Engineer: The target is a DUF5615 domain-containing protein from Halobacteria: MQILCDQNVPQKYVDALSDTGGITVSTVREKLSADASDQEIAMYAADNDWVILTNDSDFFGDGREFGLLVYSQLEDPRPGEIIDAVQAIDSAYETNSEVVEVVPDGWV

The starting nanobody, numbered sequentially along its chain, is: QLQLVESGGGLVQAGGSMRLSCAASGSISTIAIGWHRQAPGKQRELVAAILRELIYLDDSVKGRFTISRDNTKNTVYLQMNSLKVEDTAVYYCARIGGPRPGRIYWGQGTQVTVSS

Analyst: All structures and binding effects here are computed predictions, not measurements.

Engineer: The first round is Arg52→Asn/Ile96→Glu/Gly97→Ser. In CDR2, Arg52 forms salt bridges with target Glu75 and Asp105 and touches Val102; the other two, in CDR3, only graze the target. Do these substitutions leave binding unchanged?

Analyst: No, predicted binding goes down sharply. No reliable pose emerges, so contacts cannot explain the loss. The starting design remains the baseline.

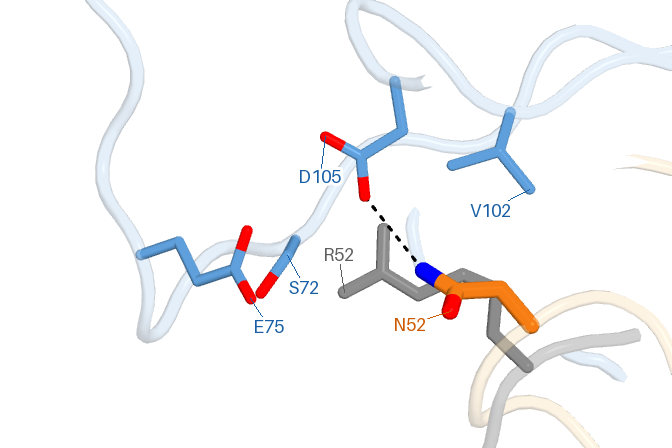
Arg52→Asn, with the old side chain gray, the new one orange, and target Ser72, Glu75, Val102 and Asp105 blue. These views use one predicted model apiece and draw its polar contacts as dashes; the text follows the consensus of the predictions, so the two can differ.

Engineer: Next is Leu51→Gly/Gly97→Ser/Gly98→Leu. Leu51 in CDR2 rests against target Phe60, Val70 and Val102, and Gly98's backbone hydrogen-bonds to target Tyr93 and Glu98. Is this a stronger binder than the baseline, or a weaker one?

Analyst: A much weaker one in the prediction, with no dependable placement. Removing a hydrophobic side chain and restricting two flexible loop positions could both contribute.

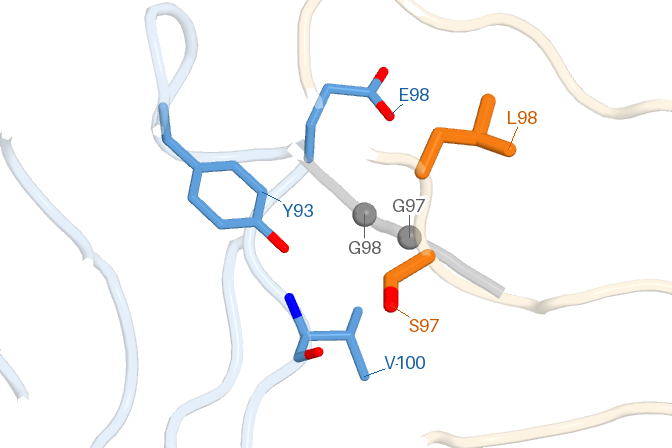
Gly97→Ser/Gly98→Leu laid onto the earlier pose, with target Tyr93, Glu98 and Val100.

Engineer: Arg52→Ser/Ile96→Leu/Gly102→Ser replaces the salt-bridging arginine, an isoleucine grazing target Arg64 and Val100, and a CDR3 glycine without steady contact. Would binding suffer?

Analyst: No, predicted binding would actually improve, making this the baseline. Ser52 still touches target Val102, Leu96 and Ser102 make only glancing contacts, and the backbone of framework Leu46 gains a hydrogen bond to target Asp62. The salt bridges seem dispensable, though no single substitution can take the credit.

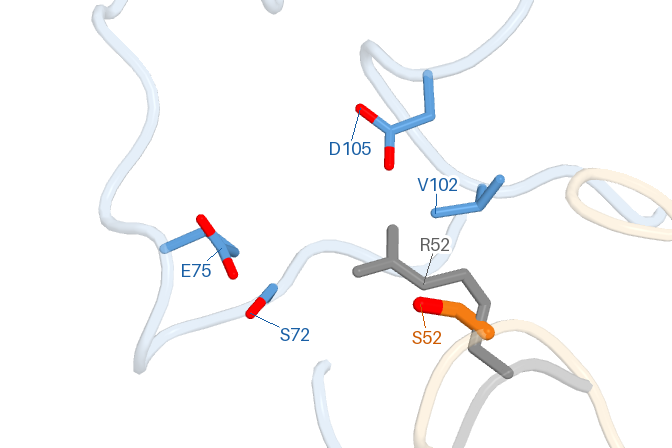
Arg52→Ser beside target Ser72, Glu75, Val102 and Asp105.

Engineer: Tyr56 in CDR2 lies against target Phe60 and Gly61. Is binding preserved, improved or reduced following Tyr56→Trp?

Analyst: Improved, by prediction, so Trp56 is carried forward. It touches the same two residues, and its larger ring may cover them more fully.

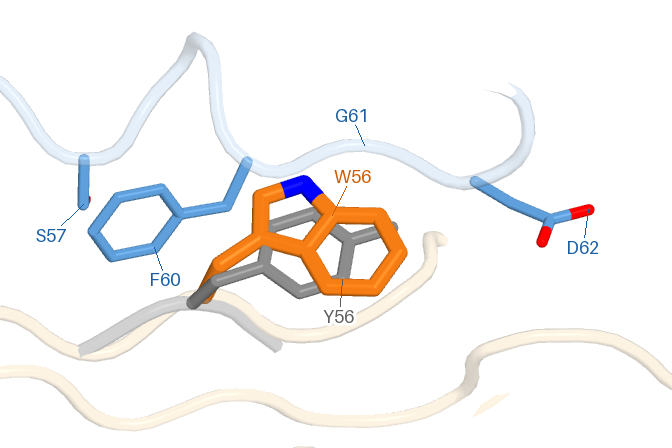
Tyr56→Trp with target Ser57, Phe60, Gly61 and Asp62.

Engineer: If we make Leu51→Trp, where the leucine meets target Phe60, Val70 and Val102, do we lose affinity?

Analyst: Yes, predicted affinity falls steeply. Tryptophan keeps those partners and adds target Leu68, Val100 and Glu101. More contact need not mean a better fit, and the ring may be crowded in this design.

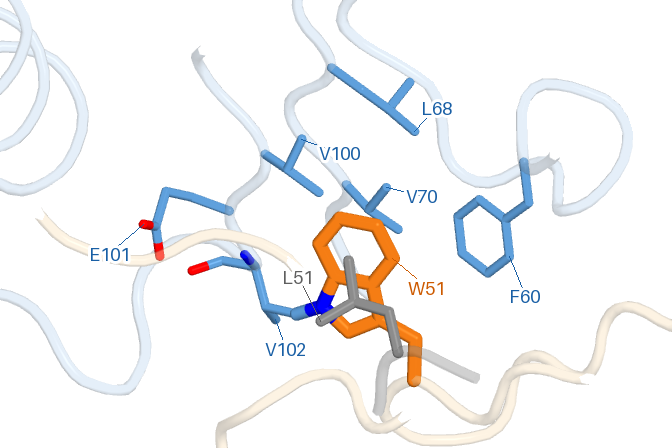
Leu51→Trp among target Phe60, Leu68, Val70, Val100, Glu101 and Val102.

Engineer: Ala32 in CDR1 just brushes target Val100. Does Ala32→Leu leave binding unchanged?

Analyst: No, computed binding goes down. Leu32 reaches target Phe60, but binder Leu54 loses target Val70, suggesting that the added bulk displaces its present neighbours.

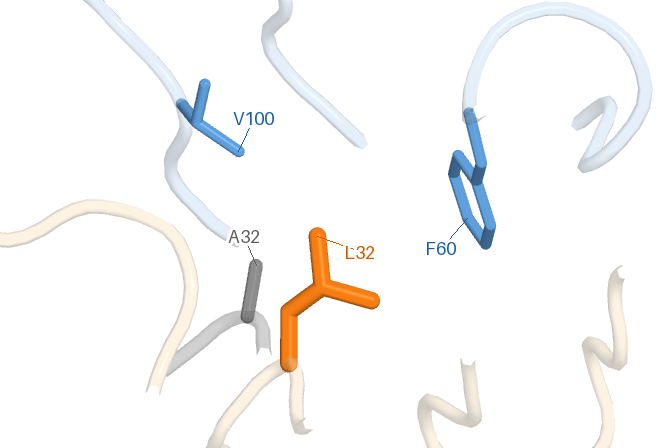
Ala32→Leu near target Phe60 and Val100.

Engineer: Pro99 in CDR3 sits against target Ala92 and Tyr93. Is Pro99→Tyr a stronger binder than the baseline, or a weaker one?

Analyst: It is predicted to be far weaker. There is no trustworthy pose to inspect, though proline's rigid ring may help shape the loop.

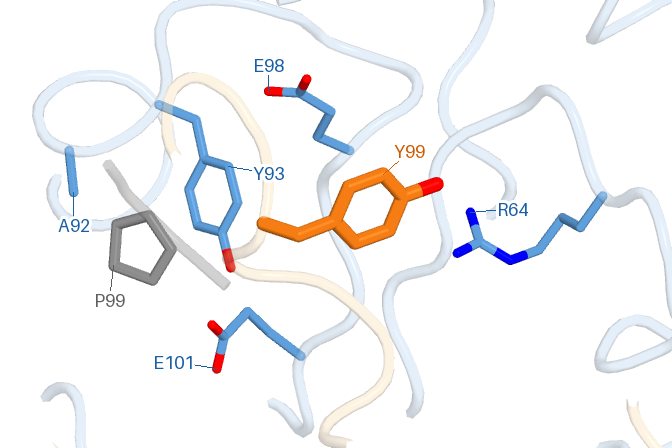
Pro99→Tyr laid onto the earlier pose, with target Arg64, Ala92, Tyr93, Glu98 and Glu101.

Engineer: Pro99→Leu/Arg100→Trp/Arg103→Trp replaces that proline and two CDR3 arginines, which pair with target Glu94 and Glu98 respectively. Would binding suffer?

Analyst: Yes, modelled binding would suffer badly. Leu99 touches target Ala92 and Trp107, but neither new tryptophan finds a steady partner. Losing positive charge beside an acidic surface is a plausible cause, as is losing the proline.

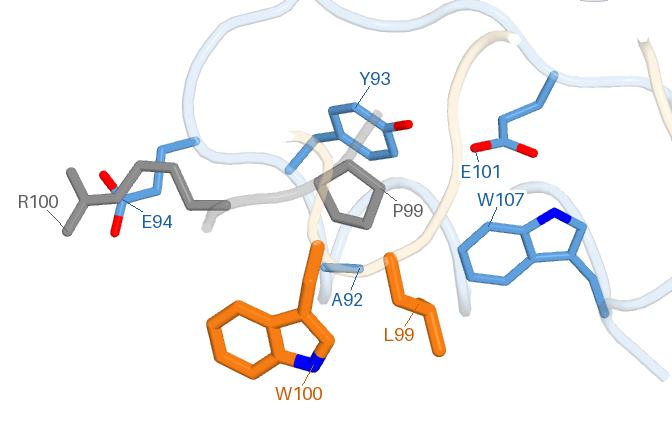
Pro99→Leu/Arg100→Trp with target Ala92, Tyr93, Glu94, Glu101 and Trp107.

Engineer: Ile31 in CDR1 has no lasting contact with the target. Is binding preserved, improved or reduced following Ile31→Ala?

Analyst: Reduced, in the prediction. Alanine has no lasting contact either, so the interface offers no explanation. Isoleucine may support the loop from within.

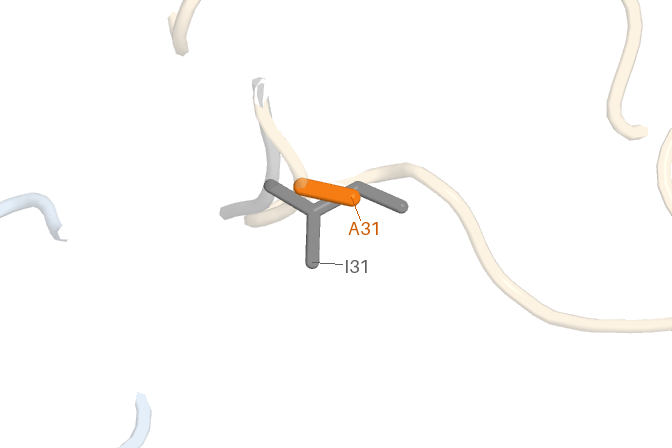
Ile31→Ala, with no target residue close enough to draw.

Engineer: Ala32→Leu/Leu51→Trp/Trp56→Tyr comes next. Ala32 skims target Val100, Leu51 meets target Phe60, Val70 and Val102, and Trp56 covers target Phe60 and Gly61. Do we lose affinity?

Analyst: No, we gain predicted affinity, and all three enter the baseline. Leu32 and Tyr56 touch target Phe60, while Trp51 now lies along target Val70, Tyr71, Ser72, Val102 and Asp105. Binder Ser52 and Glu53 gain hydrogen bonds to target Glu75 and Ser72 respectively.

Each of the three incoming residues fared worse when compared singly, so their effects depend on one another. Perhaps Leu32 fills the space beside Phe60 and steers Trp51 toward the strand, while the smaller Tyr56 leaves room.

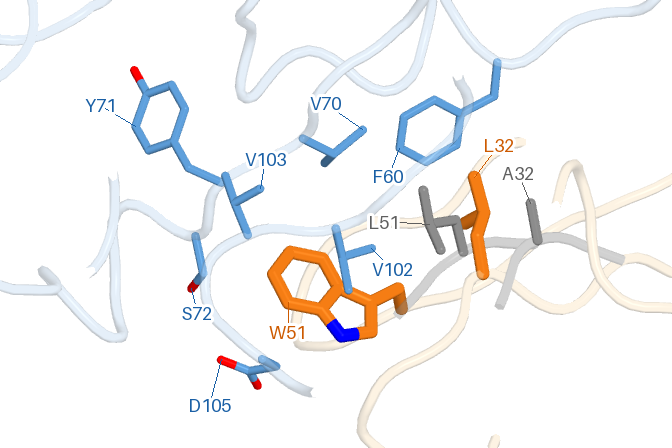
Ala32→Leu/Leu51→Trp with target Phe60, Val70, Tyr71, Ser72, Val102 and Asp105.

Engineer: Gly97 scarcely reaches target Tyr93 and Val100. Does Gly97→Met leave binding unchanged?

Analyst: No, predicted binding goes up, and Met97 joins the baseline. Its backbone hydrogen-bonds to target Arg64. Binder Leu96 gains target Phe60, and Pro99 trades target Tyr93 for Glu65 and Glu98. The benefit probably comes from rearranging CDR3 more than from direct contact by the methionine side chain.

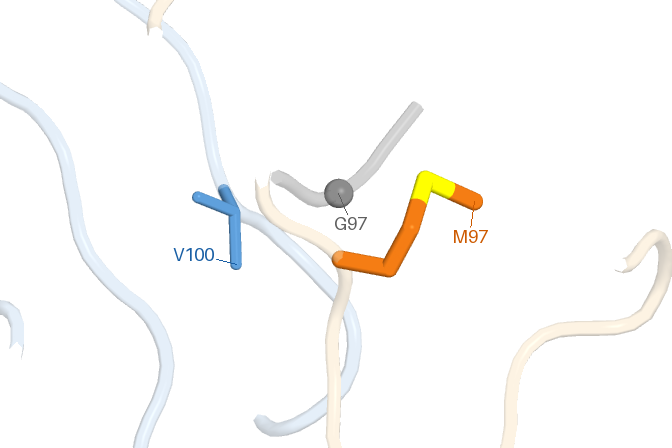
Gly97→Met near target Val100.

Engineer: Tyr56 now contacts target Ser57, Phe60 and Gly61. Is Tyr56→Phe a stronger binder, or a weaker one?

Analyst: Neither; it is predicted to bind about equally, and the baseline keeps tyrosine. Phenylalanine has the same partners, suggesting that the ring matters more than the hydroxyl.

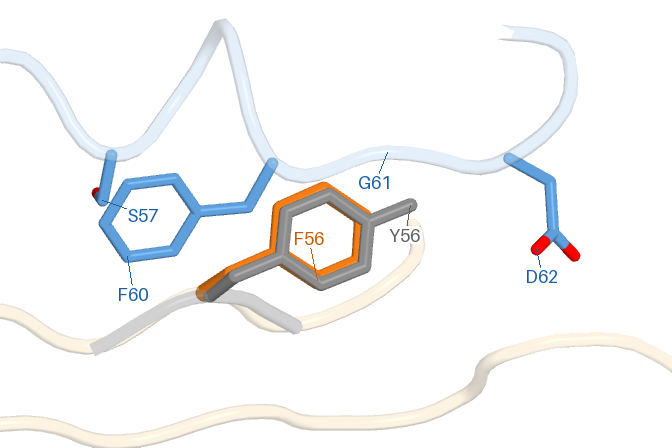
Tyr56→Phe with target Ser57, Phe60, Gly61 and Asp62.

Engineer: Ala49 in CDR2 lightly touches target Phe60. If Ala49→Arg were made, would binding suffer?

Analyst: Yes, computed binding would suffer greatly. Arginine forms a salt bridge with target Asp62 and a hydrogen bond to the backbone of Phe60. However, binder Arg95, Leu96 and Met97 lose their respective target partners, Glu101, Phe60 and Arg64. The long side chain seems to win its contacts at CDR3's expense.

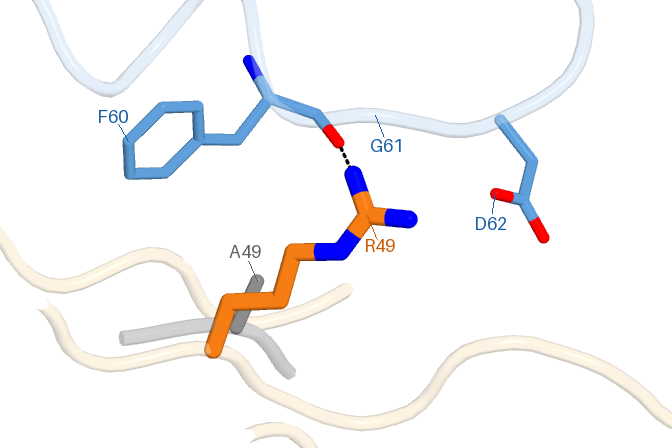
Ala49→Arg beside target Phe60, Gly61 and Asp62.

Engineer: Ser52 hydrogen-bonds to target Glu75, Met97's backbone to target Arg64, and Pro101 in CDR3 grazes target Glu98. Is binding preserved, improved or reduced following Ser52→Ile/Met97→Gln/Pro101→Lys?

Analyst: Reduced, as modelled. Ile52 touches target Glu75 without a hydrogen bond, and Lys101 finds no steady partner. Gln97 hydrogen-bonds to target Glu101, which loses its salt bridge to binder Arg95. That may be a poor exchange, though the substitutions cannot be separated.

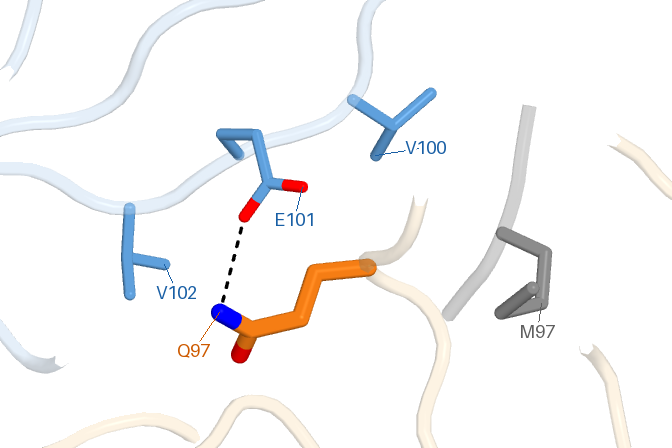
Met97→Gln, with the old binder laid onto the new pose, near target Val100, Glu101 and Val102.

Engineer: Leu32 touches target Phe60, Trp51 covers the patch around target Val70, and Arg100 now pairs with target Glu65 and Glu98. If we make Leu32→Ala/Trp51→Phe/Arg100→Pro, do we lose affinity?

Analyst: Yes, predicted affinity falls a long way, and the binder shifts. Ala32 leaves Phe60, Phe51 keeps most of tryptophan's partners but not target Asp105, and Pro100 meets target Trp107 in place of the glutamates. Both looser packing and lost charge pairing may contribute.

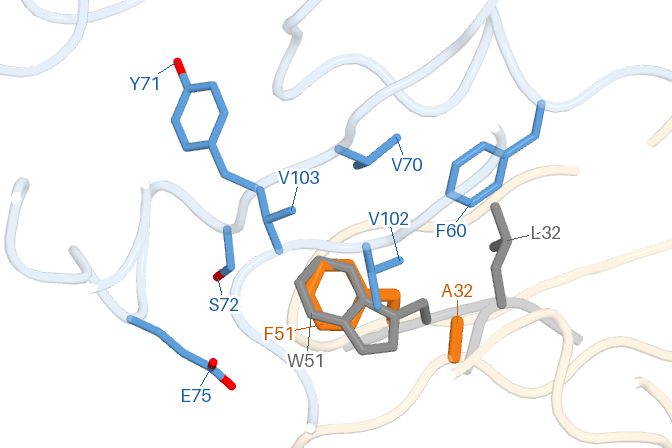
Leu32→Ala/Trp51→Phe with target Phe60, Val70, Tyr71, Ser72 and Val102.

Engineer: Leu32→Ala/Trp51→Ile/Ser52→Gly changes the same two packing residues and the serine bonded to target Glu75. Does it leave binding unchanged?

Analyst: No, modelled binding drops heavily. Ala32 has no stable contact, Ile51 reaches only target Phe60 and Val70, and Gly52 lacks the hydroxyl that bonded to Glu75. Together, the smaller residues probably leave this surface underfilled.

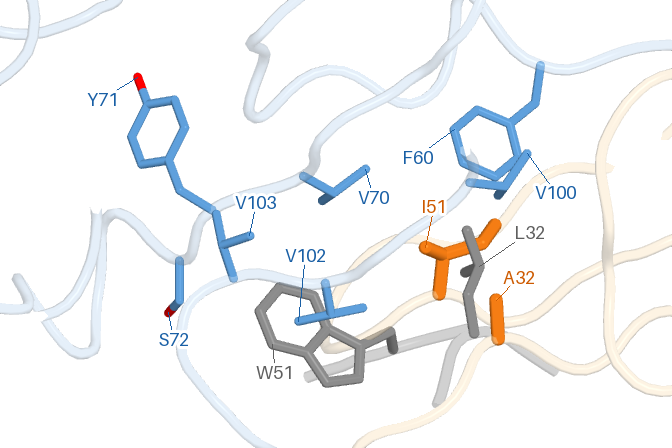
Leu32→Ala/Trp51→Ile near target Phe60, Val70, Tyr71, Ser72 and Val102.

Engineer: Trp51 spans target Val70, Tyr71, Ser72, Val102 and Asp105. Does Trp51→Gln alone give a stronger binder, or a weaker one?

Analyst: A far weaker one is predicted. Of those partners, glutamine retains only Val102. A flexible polar side chain seems a poor replacement for a broad ring on this largely hydrophobic patch.

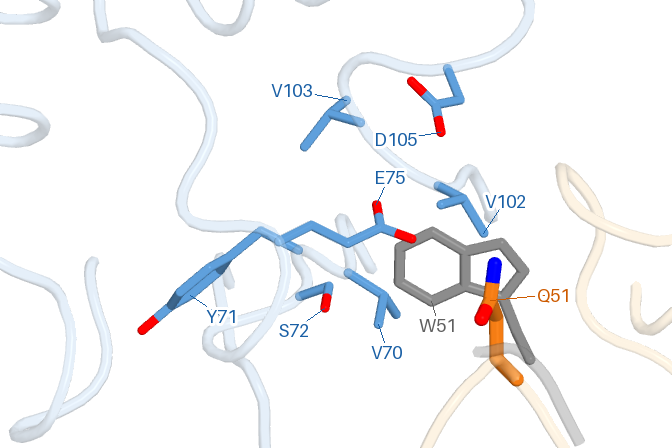
Trp51→Gln with target Val70, Tyr71, Ser72, Val102 and Asp105.

Engineer: Leu32 leans on target Phe60. If Leu32→Trp were made, would binding suffer?

Analyst: Yes, predicted binding would suffer severely. The pose is too uncertain to assign contacts, but tryptophan may be too large for the space.

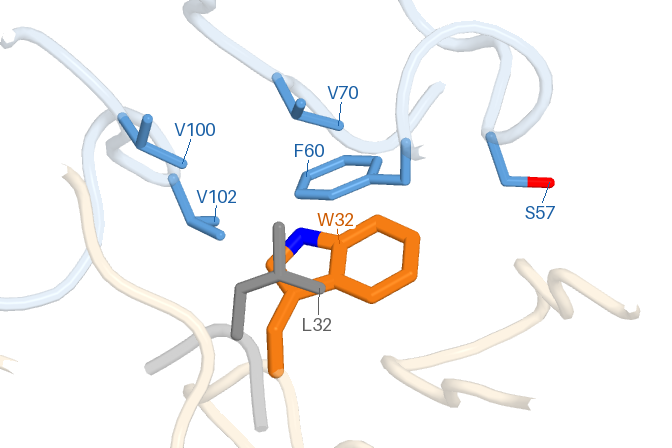
Leu32→Trp with target Ser57, Phe60, Val70, Val100 and Val102.

Engineer: Leu32 and Leu96 both contact target Phe60, and Met97's backbone bonds to target Arg64. Is binding preserved, improved or reduced following Leu32→Ala/Leu96→Ile/Met97→Gly?

Analyst: Greatly reduced, in the prediction. The pose moves, Ala32 meets target Val102 instead, Ile96 only brushes Phe60, and the Arg64 bond disappears. The substitutions probably loosen the packing around Phe60 and the shape of CDR3 together.

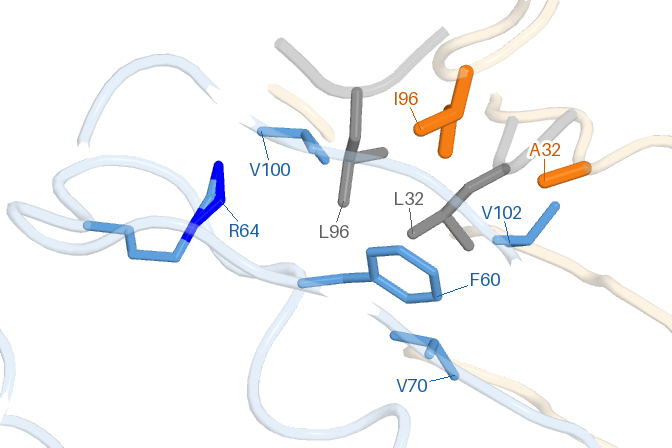
Leu32→Ala/Leu96→Ile with target Phe60, Arg64, Val70, Val100 and Val102.

Engineer: Which design is best overall?

Analyst: The baseline from round eleven, which is predicted to bind far better than the start. It carries Ala32→Leu/Leu51→Trp/Arg52→Ser/Ile96→Leu/Gly97→Met/Gly102→Ser, and its sequence is: QLQLVESGGGLVQAGGSMRLSCAASGSISTILIGWHRQAPGKQRELVAAIWSELIYLDDSVKGRFTISRDNTKNTVYLQMNSLKVEDTAVYYCARLMGPRPSRIYWGQGTQVTVSS

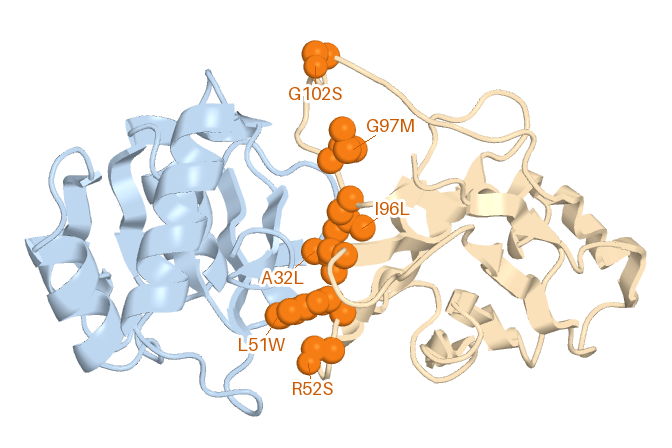
The final complex, with the target pale blue, the binder pale orange, and side chains that differ from the start as orange spheres.

Engineer: What does this target want from a binder?

Analyst: The predictions favor well-fitted hydrophobic packing around target Phe60, supplied by leucines at binder positions 32, 54 and 96 and an aromatic ring at 56, where tyrosine and phenylalanine serve about equally. They favor tryptophan at binder position 51 across the target strands bearing Val70 and Val102, though it helps only in the combination with Leu32 and Tyr56.

Around that core, the favored design offers polar partners. Binder Ser52 and Glu53 hydrogen-bond to the target stretch from Ser72 to Glu75, Arg95 pairs with target Glu101, and Arg100 with target Glu65 and Glu98. Binder Met97 and Pro99 appear to shape CDR3, and Ile31 is worth keeping despite having no steady target contact.

In that setting, the predictions disfavor tryptophan at 32, arginine at 49 and glutamine at 51, along with combinations that shrink the core side chains. Combinations that remove Arg100 also fare badly. Neighbouring positions are best judged together, since a new contact can cost more elsewhere than it adds.